Researcher: A phenylalanine on a helix, near a short strand bearing more aromatic rings, marks the site on our target, a PqqD family protein from Demequina.

The target sequence is: MTNPATASALHRAQGLAHVDHDDYTVVLNLPRLQEQQSPYIFDGTSFAIWNLIDGTRTQEQIAAELADTYGAPRDQVAPDVDAFIAQLLDLGLVTHDPPSDGSVTPVK

The binder is a nanobody, numbered sequentially along its chain, and starts as: QVQLVESGGGVVQPGRSLRLSCAASGFPSFLSAMGWYRQAPGKQRELVARIEALSGITNYADSVKGRFTISRDNSKNTMYLQMNSLKPEDTAVYYCAANSTISSTREFNYWGQGTQVTVSS

Here is the predicted structure of the unmutated complex.
Amino acid sequence: MTNPATASALHRAQGLAHVDHDDYTVVLNLPRLQEQQSPYIFDGTSFAIWNLIDGTRTQEQIAAELADTYGAPRDQVAPDVDAFIAQLLDLGLVTHDPPSDGSVTPVK
Amino acid sequence: QVQLVESGGGVVQPGRSLRLSCAASGFPSFLSAMGWYRQAPGKQRELVARIEALSGITNYADSVKGRFTISRDNSKNTMYLQMNSLKPEDTAVYYCAANSTISSTREFNYWGQGTQVTVSS
């Protein structure tokens, strides 16, 4: 009886290429590049959410932090964050699964 | 399918006010930026005002700061442009524009058909 979606932090998917700027980022999903017609651009609020997805926050914690940051009611923020995260999950840009081996190949 | 429909344009005297509305349909309840552009005859289309869906952060062209106010009704997927102290140079076709929260450009992808605003004595 495991419910990892409600109990686990969000991680960026492995294999993403990205170019970061001060106020936006450009992302390519290299493992799914044939499904991607052009780069994804996150700016404004999308950029802020993307920057909070670093393996340390659940979806609920992301919504709470954004509500605090923008001084907005949680019940106004959460549905939009939920919809955005669902879209990121569908596109394979984020996952609830922790990274299996980071960037280091184990020596055996 | 996504549709953006503007309304509220018209002919007014200088110094008067108009309120434009943009109704969005077929748009999921995603975080999207929305904005108003205008195009006067013989000129390039220019950004007038932009609002972020979630944060409510706004940006305005210098030529309209203090006179125009952009706002969004979260419950109706409707954006407004309150235009006060209108001047003849505000005469243009005004376009509603929007992006999804995931986009391939920092420019807006979806556009309305436009509504005419004419400011003349």
């Amino acid at each position: 009886m495991t419910n990892p979606a409600t109990a686990s932090a969000l991680h960026r998917a492995q294999g993403l290429a990205h170019v970061d700027h001060d106020d936006y980022t450009v992302v390519l999903n290299l493992p799914r590049l044939q499904e991607q017609q052009s780069p994804y651009i996150f700016d404004g609020t999308s950029f802020a959410i993307w920057n909070l997805i670093d393996g340390t926050r659940t979806q609920e914690q992301i919504a709470a932090e954004l509500a605090d940051t923008y001084g907005a009611p949680r019940d106004q923020v959460a549905p939009d964050v939920d919809a955005f995260i669902a879209q990121l999950l569908d596109l394979g840009l984020v996952t609830h699964d922790p990274p299996s081996d980071g960037s280091v190949t184990p020596v055996k | 399918q996504v549709q953006l429909v503007e309304s509220g344009g018209g002919v007014v005297q200088p110094g008067r006010s108009l309120r434009l509305s943009c109704a969005a349909s077929g748009f999921p309840s995603f975080l999207s930026a929305m904005g108003w552009y205008r195009q006067a005859p013989g000129k390039q289309r220019e950004l007038v005002a932009r609002i972020e869906a979630l944060s409510g952060i706004t940006n305005y062209a210098d030529s309209v700061k203090g006179r125009f106010t952009i706002s969004r009704d979260n419950s109706k997927n409707t954006m407004y442009l309150q235009m006060n102290s209108l001047k003849p140079e505000d005469t243009a076709v005004y376009y509603c524009a929007a992006n999804s929260t995931i986009s391939s450009t920092r420019e807006f992808n979806y556009w309305g058909q436009g509504t005419q605003v004419t400011v003349s004595s």

How do they meet?

Modeller: All structures and outcomes here are computed, so experiments might tell a different story. The binder's CDR3 runs along the target strand at Ile41 and reaches that phenylalanine, Phe84, while CDR2 touches target Thr45, Tyr70 and Val77. Each candidate is compared with the parent, the best design so far, and only a candidate that beats it passes its substitutions on.

Researcher: What happens with L54I in CDR2 and R106S in CDR3?

Modeller: Predicted binding is weaker. In the parent, binder Leu54 rests against target Thr45 and Val77, while binder Arg106 forms salt bridges with target Asp23 and Asp43. Serine cannot replace that charge, a plausible cost, but the candidate has no reliable pose and neither substitution is isolated.

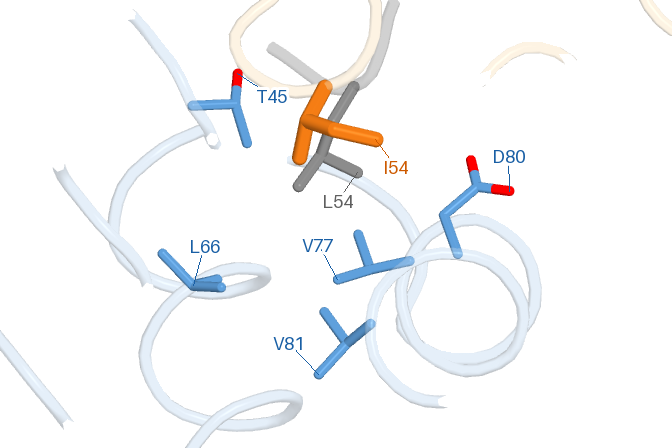
L54I on the parent's pose near target Thr45 and Val77, with the old side chain gray, the new one orange and target residues blue. The close-ups each come from a single predicted structure, whose polar contacts are dashed; the discussion ignores those that don't recur across predictions.

Researcher: And S104Y with R106M, both in CDR3?

Modeller: This candidate comes out behind in the prediction. Binder Ser104 only grazes the target, whereas binder Arg106, besides its salt bridges, lies against target Tyr24 and Ile41. Methionine could mimic that packing but not the charge, though the new contacts are uncertain.

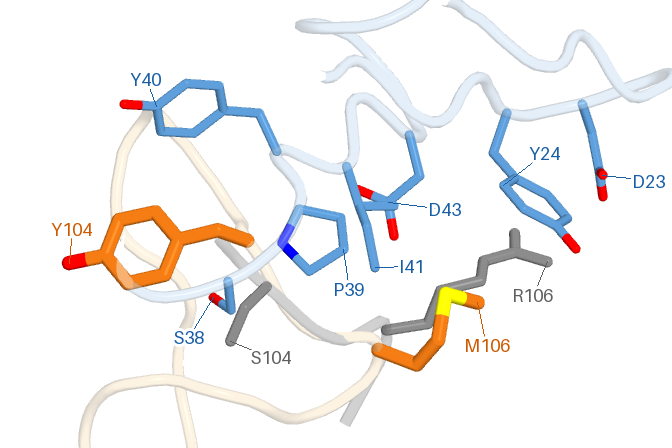
R106M and S104Y near target Asp23, Tyr24, Ser38 and Asp43.

Researcher: What about S103D with R106I?

Modeller: Predicted affinity is lower. Binder Ser103, also in CDR3, hydrogen-bonds to target Ile41, backbone to backbone. No dependable pose emerges, but adding an acid while removing arginine seems ill suited to the target's nearby aspartates.

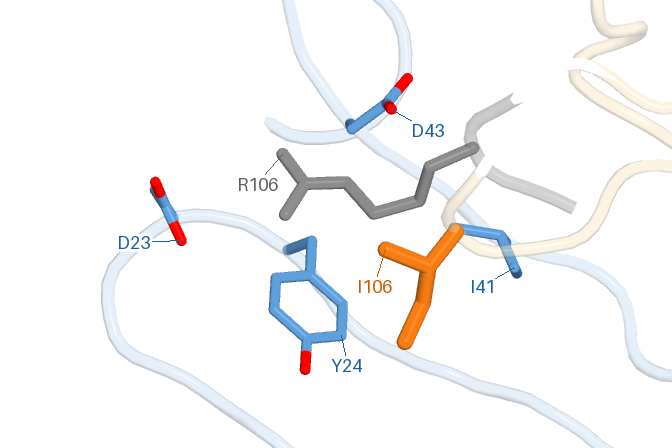
R106I beside target Asp23, Tyr24, Ile41 and Asp43.

Researcher: How does S103V fare alone?

Modeller: It falls behind the parent in the prediction. Valine is bulkier than serine and may disturb the pairing with target Ile41, although its placement is too uncertain to show this.

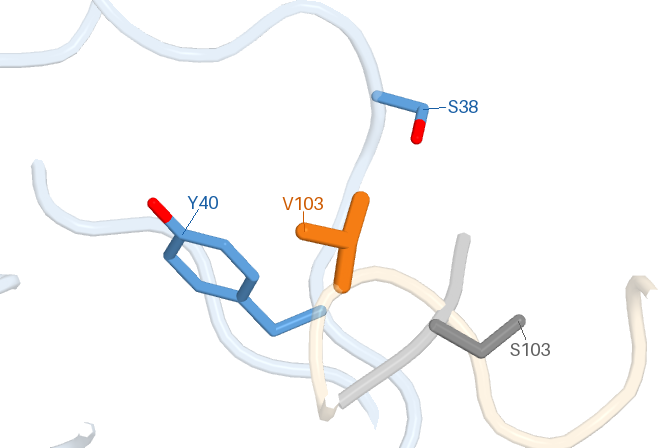
S103V near target Ser38 and Tyr40.

Researcher: What does I102V in CDR3 do?

Modeller: Predicted binding is stronger, and this becomes the parent. Binder Ile102 sits among target Tyr40, Phe42, Phe84, Gln87 and Leu91, and valine keeps all but Leu91. The binder's CDR1 gains contacts with target Gln76 and Asp80, while binder Leu54 leaves target Val77. The smaller hydrophobic side chain may let the nanobody settle differently.

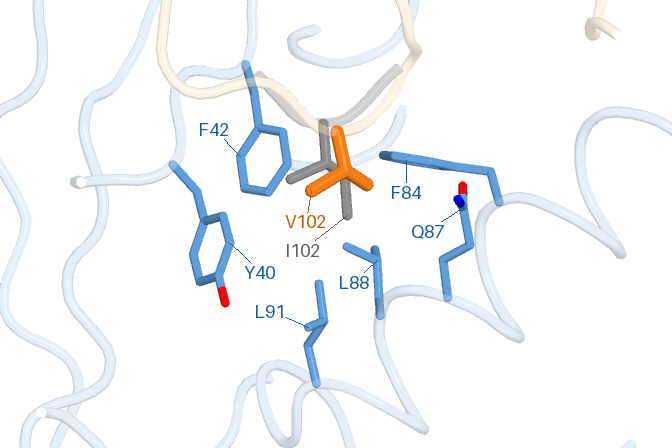
I102V among target Tyr40, Phe42, Phe84, Gln87 and Leu91.

Researcher: And N99D with S104G, in the same loop?

Modeller: Predicted affinity is far lower. Binder Asn99 and Ser104 make only glancing contact, and the candidate cannot be placed confidently. The new aspartate may repel target Asp43, and glycine may loosen the loop.

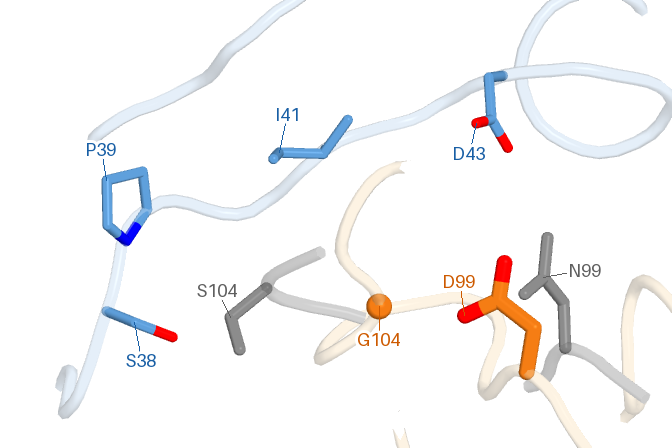
S104G and N99D near target Ser38, Pro39, Ile41 and Asp43.

Researcher: What follows from S103M with S104I?

Modeller: The pair comes out behind in the prediction. Binder Ile104 takes over the backbone bond to target Ile41 and meets target Tyr40, Phe42 and Phe84, while the backbone of binder Met103 bonds to target Ser46. Binder Thr101 loses target Ser46 and Phe84, and binder Val102 loses target Tyr40. The loop appears to slip along the strand into a less favorable register.

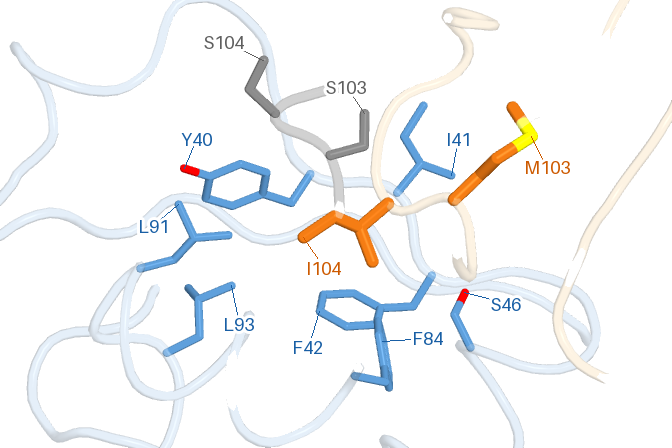
S104I and S103M near target Ile41, Ser46 and Phe84, with the old binder laid onto the new pose.

Researcher: How about S55I in CDR2 with R106I?

Modeller: Modelled binding is much weaker. Binder Ser55 normally touches target Tyr70, and isoleucine at 106 cannot form arginine's salt bridges. Without a trustworthy pose or separate substitutions, the loss cannot be apportioned.

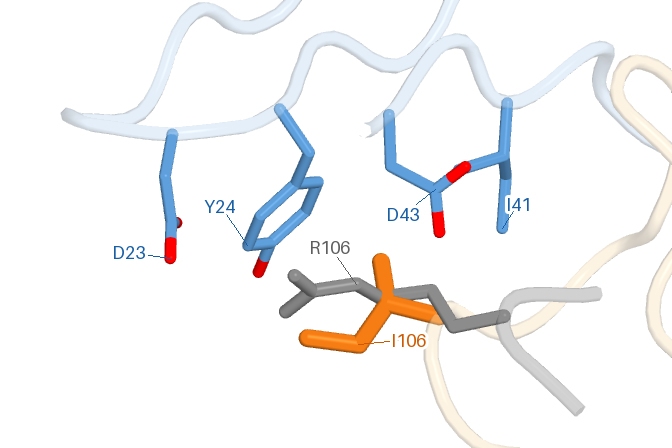
R106I with target Asp23, Tyr24, Ile41 and Asp43.

Researcher: Where do S103I and T105M, both in CDR3, leave the design?

Modeller: Its predicted affinity is much lower. In the parent, binder Ser103 pairs with the backbone of target Ile41, which binder Thr105 merely brushes. Two larger, hydrophobic side chains might pull the loop out of that alignment, but the candidate's position is too doubtful to tell.

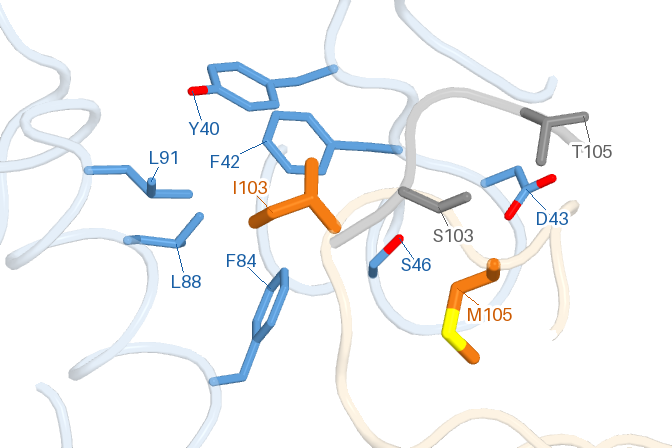
S103I and T105M near target Tyr40, Phe42, Asp43 and Phe84.

Researcher: And S55L in CDR2 with T101S in CDR3?

Modeller: That lands far behind in the prediction. Binder Thr101 touches target Phe84 and hydrogen-bonds to target Ser46 and Gln87. Serine lacks threonine's methyl group and may pack less well, while leucine at 55 may crowd target Tyr70, but the new arrangement is unresolved.

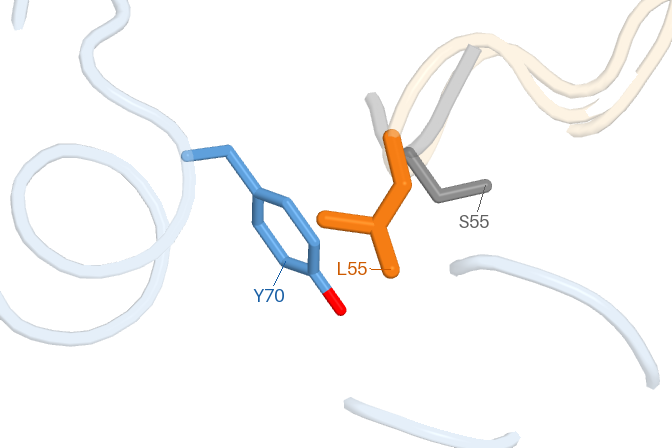
S55L beside target Tyr70, with the candidate laid onto the parent's pose.

Researcher: What do P28E and F30I do in CDR1?

Modeller: They make predicted binding weaker. Binder Pro28 rests on target Asp80, whereas glutamate finds no lasting partner, perhaps because both are acidic. Binder Phe30 spans target Gln76, Val77 and Asp80, and isoleucine keeps only Asp80. Binder Ser32 and Leu54 gain backbone bonds to target Thr45, but binder Ser29 loses its bond to target Asp80, and binder Leu31 leaves target Thr45 and Ile49.

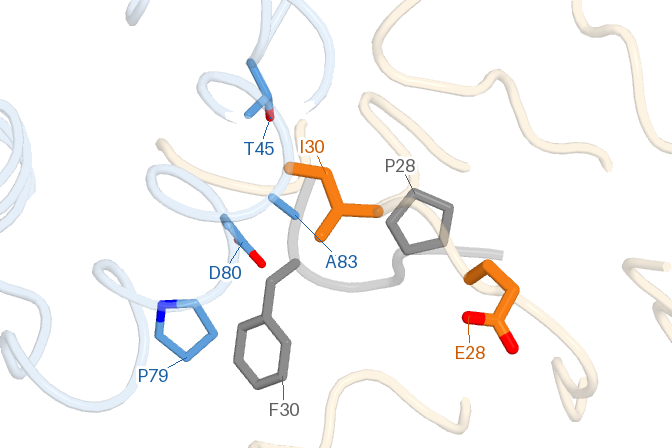
F30I and P28E near target Thr45, Pro79, Asp80 and Ala83, with the old binder laid onto the new pose.

Researcher: And F30S by itself?

Modeller: Predicted affinity is lower than the parent's. Serine only skims target Asp80, Ala83 and Phe84, and binder Pro28 and Ser29 both lose their hold on Asp80. New hydrogen bonds, from binder Ser29 to target Gln87 and from binder Ser32 to target Thr45, apparently do not compensate. In this parent, the ring may help position CDR1.

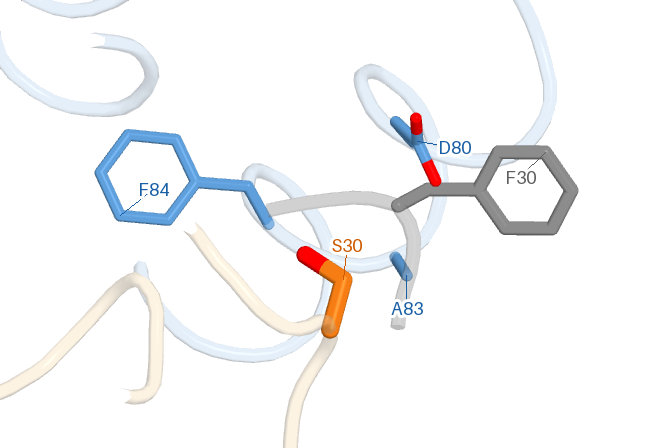
F30S near target Asp80, Ala83 and Phe84, with the old binder laid onto the new pose.

Researcher: What about P28L and S29F in CDR1, together with T101L and S104R in CDR3?

Modeller: This candidate comes out ahead in the prediction and becomes the parent. Binder Leu28 extends proline's contact with target Asp80 to Ala83 and Phe84, while binder Phe29 gives up serine's backbone bond to Asp80. Binder Leu101 loses the hydrogen bond to target Gln87, but keeps the backbone bond to target Ser46 and lies against both Ser46 and Phe84. Binder Arg104 leans on target Ser38, which serine hardly reaches. Broader packing may explain the gain, though no single substitution can take the credit.

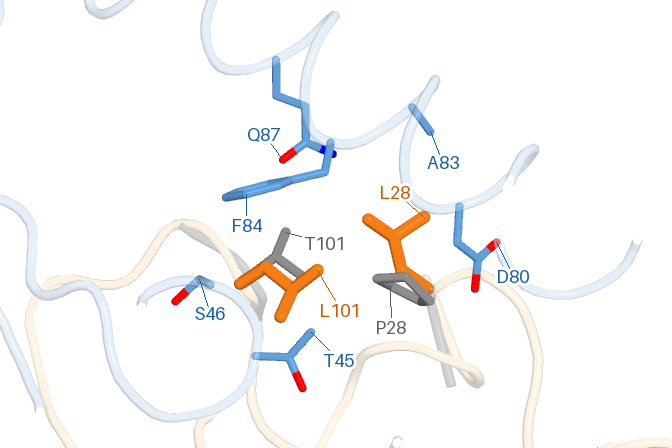
T101L and P28L near target Ser46, Asp80, Ala83 and Phe84.

Researcher: How does this parent respond to L28P with F30S?

Modeller: Predicted binding is stronger, so both are carried forward. Binder Pro28 again rests on target Asp80 alone. Binder Ser30 keeps phenylalanine's backbone bond to Asp80 and trades ring packing on target Gln76 for hydrogen bonds to Asp80 and the Gln76 backbone. Since F30S is unfavorable in the earlier parent, which also has Pro28, its value probably depends on the intervening substitutions at 29, 101 or 104.

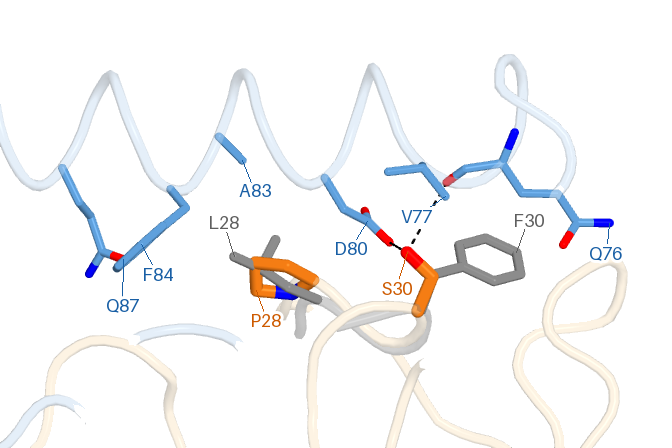
F30S and L28P near target Gln76, Val77, Asp80 and Phe84.

Researcher: What comes of N99K with R104Y in CDR3?

Modeller: Predicted affinity is higher, giving a new parent. Binder Asn99 has no stable partner, whereas lysine forms a salt bridge with target Asp43. Binder Arg104 touches and hydrogen-bonds to target Ser38 and Tyr40; tyrosine gives up those bonds, but spreads across target Gln36, Gln37, Ser38 and Tyr40 and bonds to the Gln37 backbone. Either the matching charge or the wider contact could help, and the two are not separated.

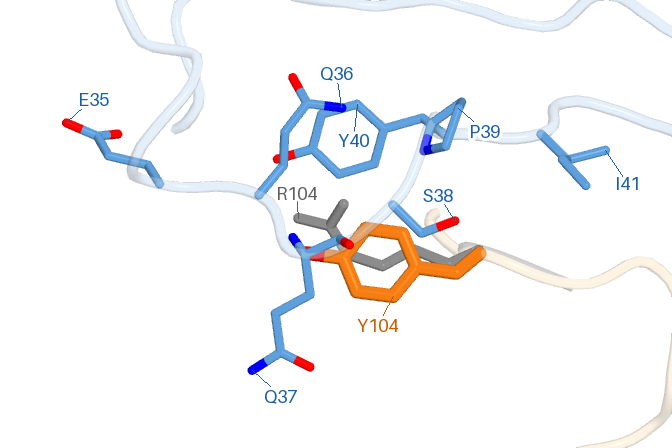
R104Y against target Gln36, Gln37, Ser38 and Tyr40.

Researcher: And P28R with F29Y in CDR1?

Modeller: The candidate comes out far behind in the prediction. Binder Arg28 touches target Ala83 in place of proline's contact with target Asp80, and forms no salt bridge. Binder Tyr29, like phenylalanine, only brushes Asp80. Losing proline's rigidity might matter, but the contacts do not explain so large a drop.

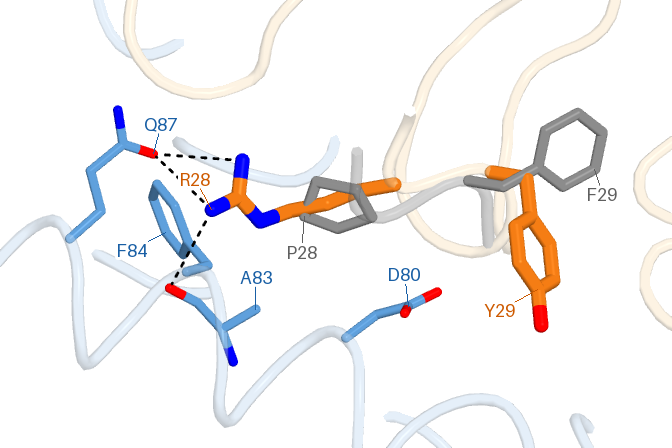
P28R and F29Y near target Asp80, Ala83, Phe84 and Gln87.

Researcher: What happens with S30D in CDR1 and L54V in CDR2?

Modeller: Predicted binding is far weaker. Binder Asp30 keeps the backbone bond to target Asp80, but loses serine's other hydrogen bonds and brings a negative charge close to that acid. Binder Leu54 reaches target Leu66 and Tyr70, the shorter valine only Tyr70, and binder Leu31 loses its backbone bond to target Thr45. Repulsion and reduced packing may both contribute.

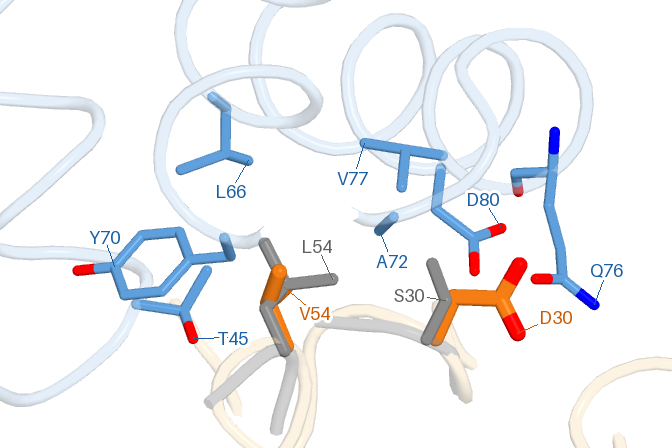
L54V and S30D near target Leu66, Tyr70, Gln76 and Asp80.

Researcher: Which design is best overall?

Modeller: The candidate that adds N99K and R104Y, which comes out far ahead of the start in the prediction and has a confidently modelled interface. Relative to the start, it carries S29F, F30S, N99K, T101L, I102V and S104Y.

Its sequence is: QVQLVESGGGVVQPGRSLRLSCAASGFPFSLSAMGWYRQAPGKQRELVARIEALSGITNYADSVKGRFTISRDNSKNTMYLQMNSLKPEDTAVYYCAAKSLVSYTREFNYWGQGTQVTVSS

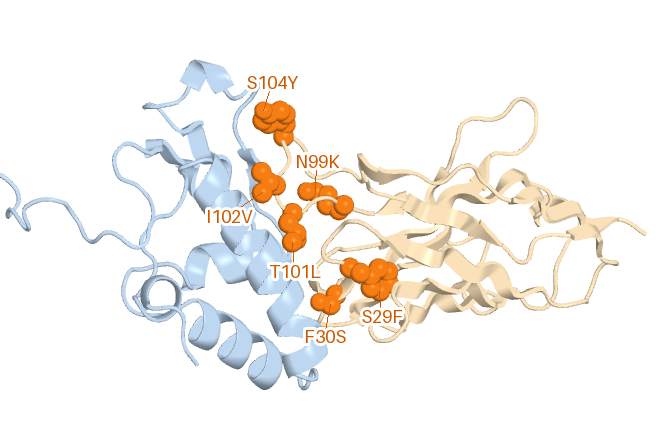
The whole final complex, with the target pale blue, the binder pale orange and side chains that differ from the start as orange spheres.

Researcher: So what does this target want from a binder?

Modeller: The predictions favor a CDR3 that combines positive charge, strand pairing and hydrophobic packing. Binder Arg106 bridges target Asp23 and Asp43, with binder Lys99 joining it at Asp43. The small binder Ser103 holds the backbone bond to target Ile41, binder Leu101 and Val102 cover target Phe84, and the ring of binder Tyr104 lies along target Gln36 to Tyr40.

Outside CDR3, they favor binder Pro28 and, in this setting, a small hydrogen-bond donor at 30 facing target Asp80. Binder Leu31 sits on target Thr45, and binder Leu54 and Ser55 meet target Tyr70.

They disfavor replacing binder Arg106, enlarging binder Ser103 or Ser55, and placing acids at binder positions 28, 30 or 99 near the target's aspartates. Most of those warnings rest on combined substitutions, so they are less certain for any one position.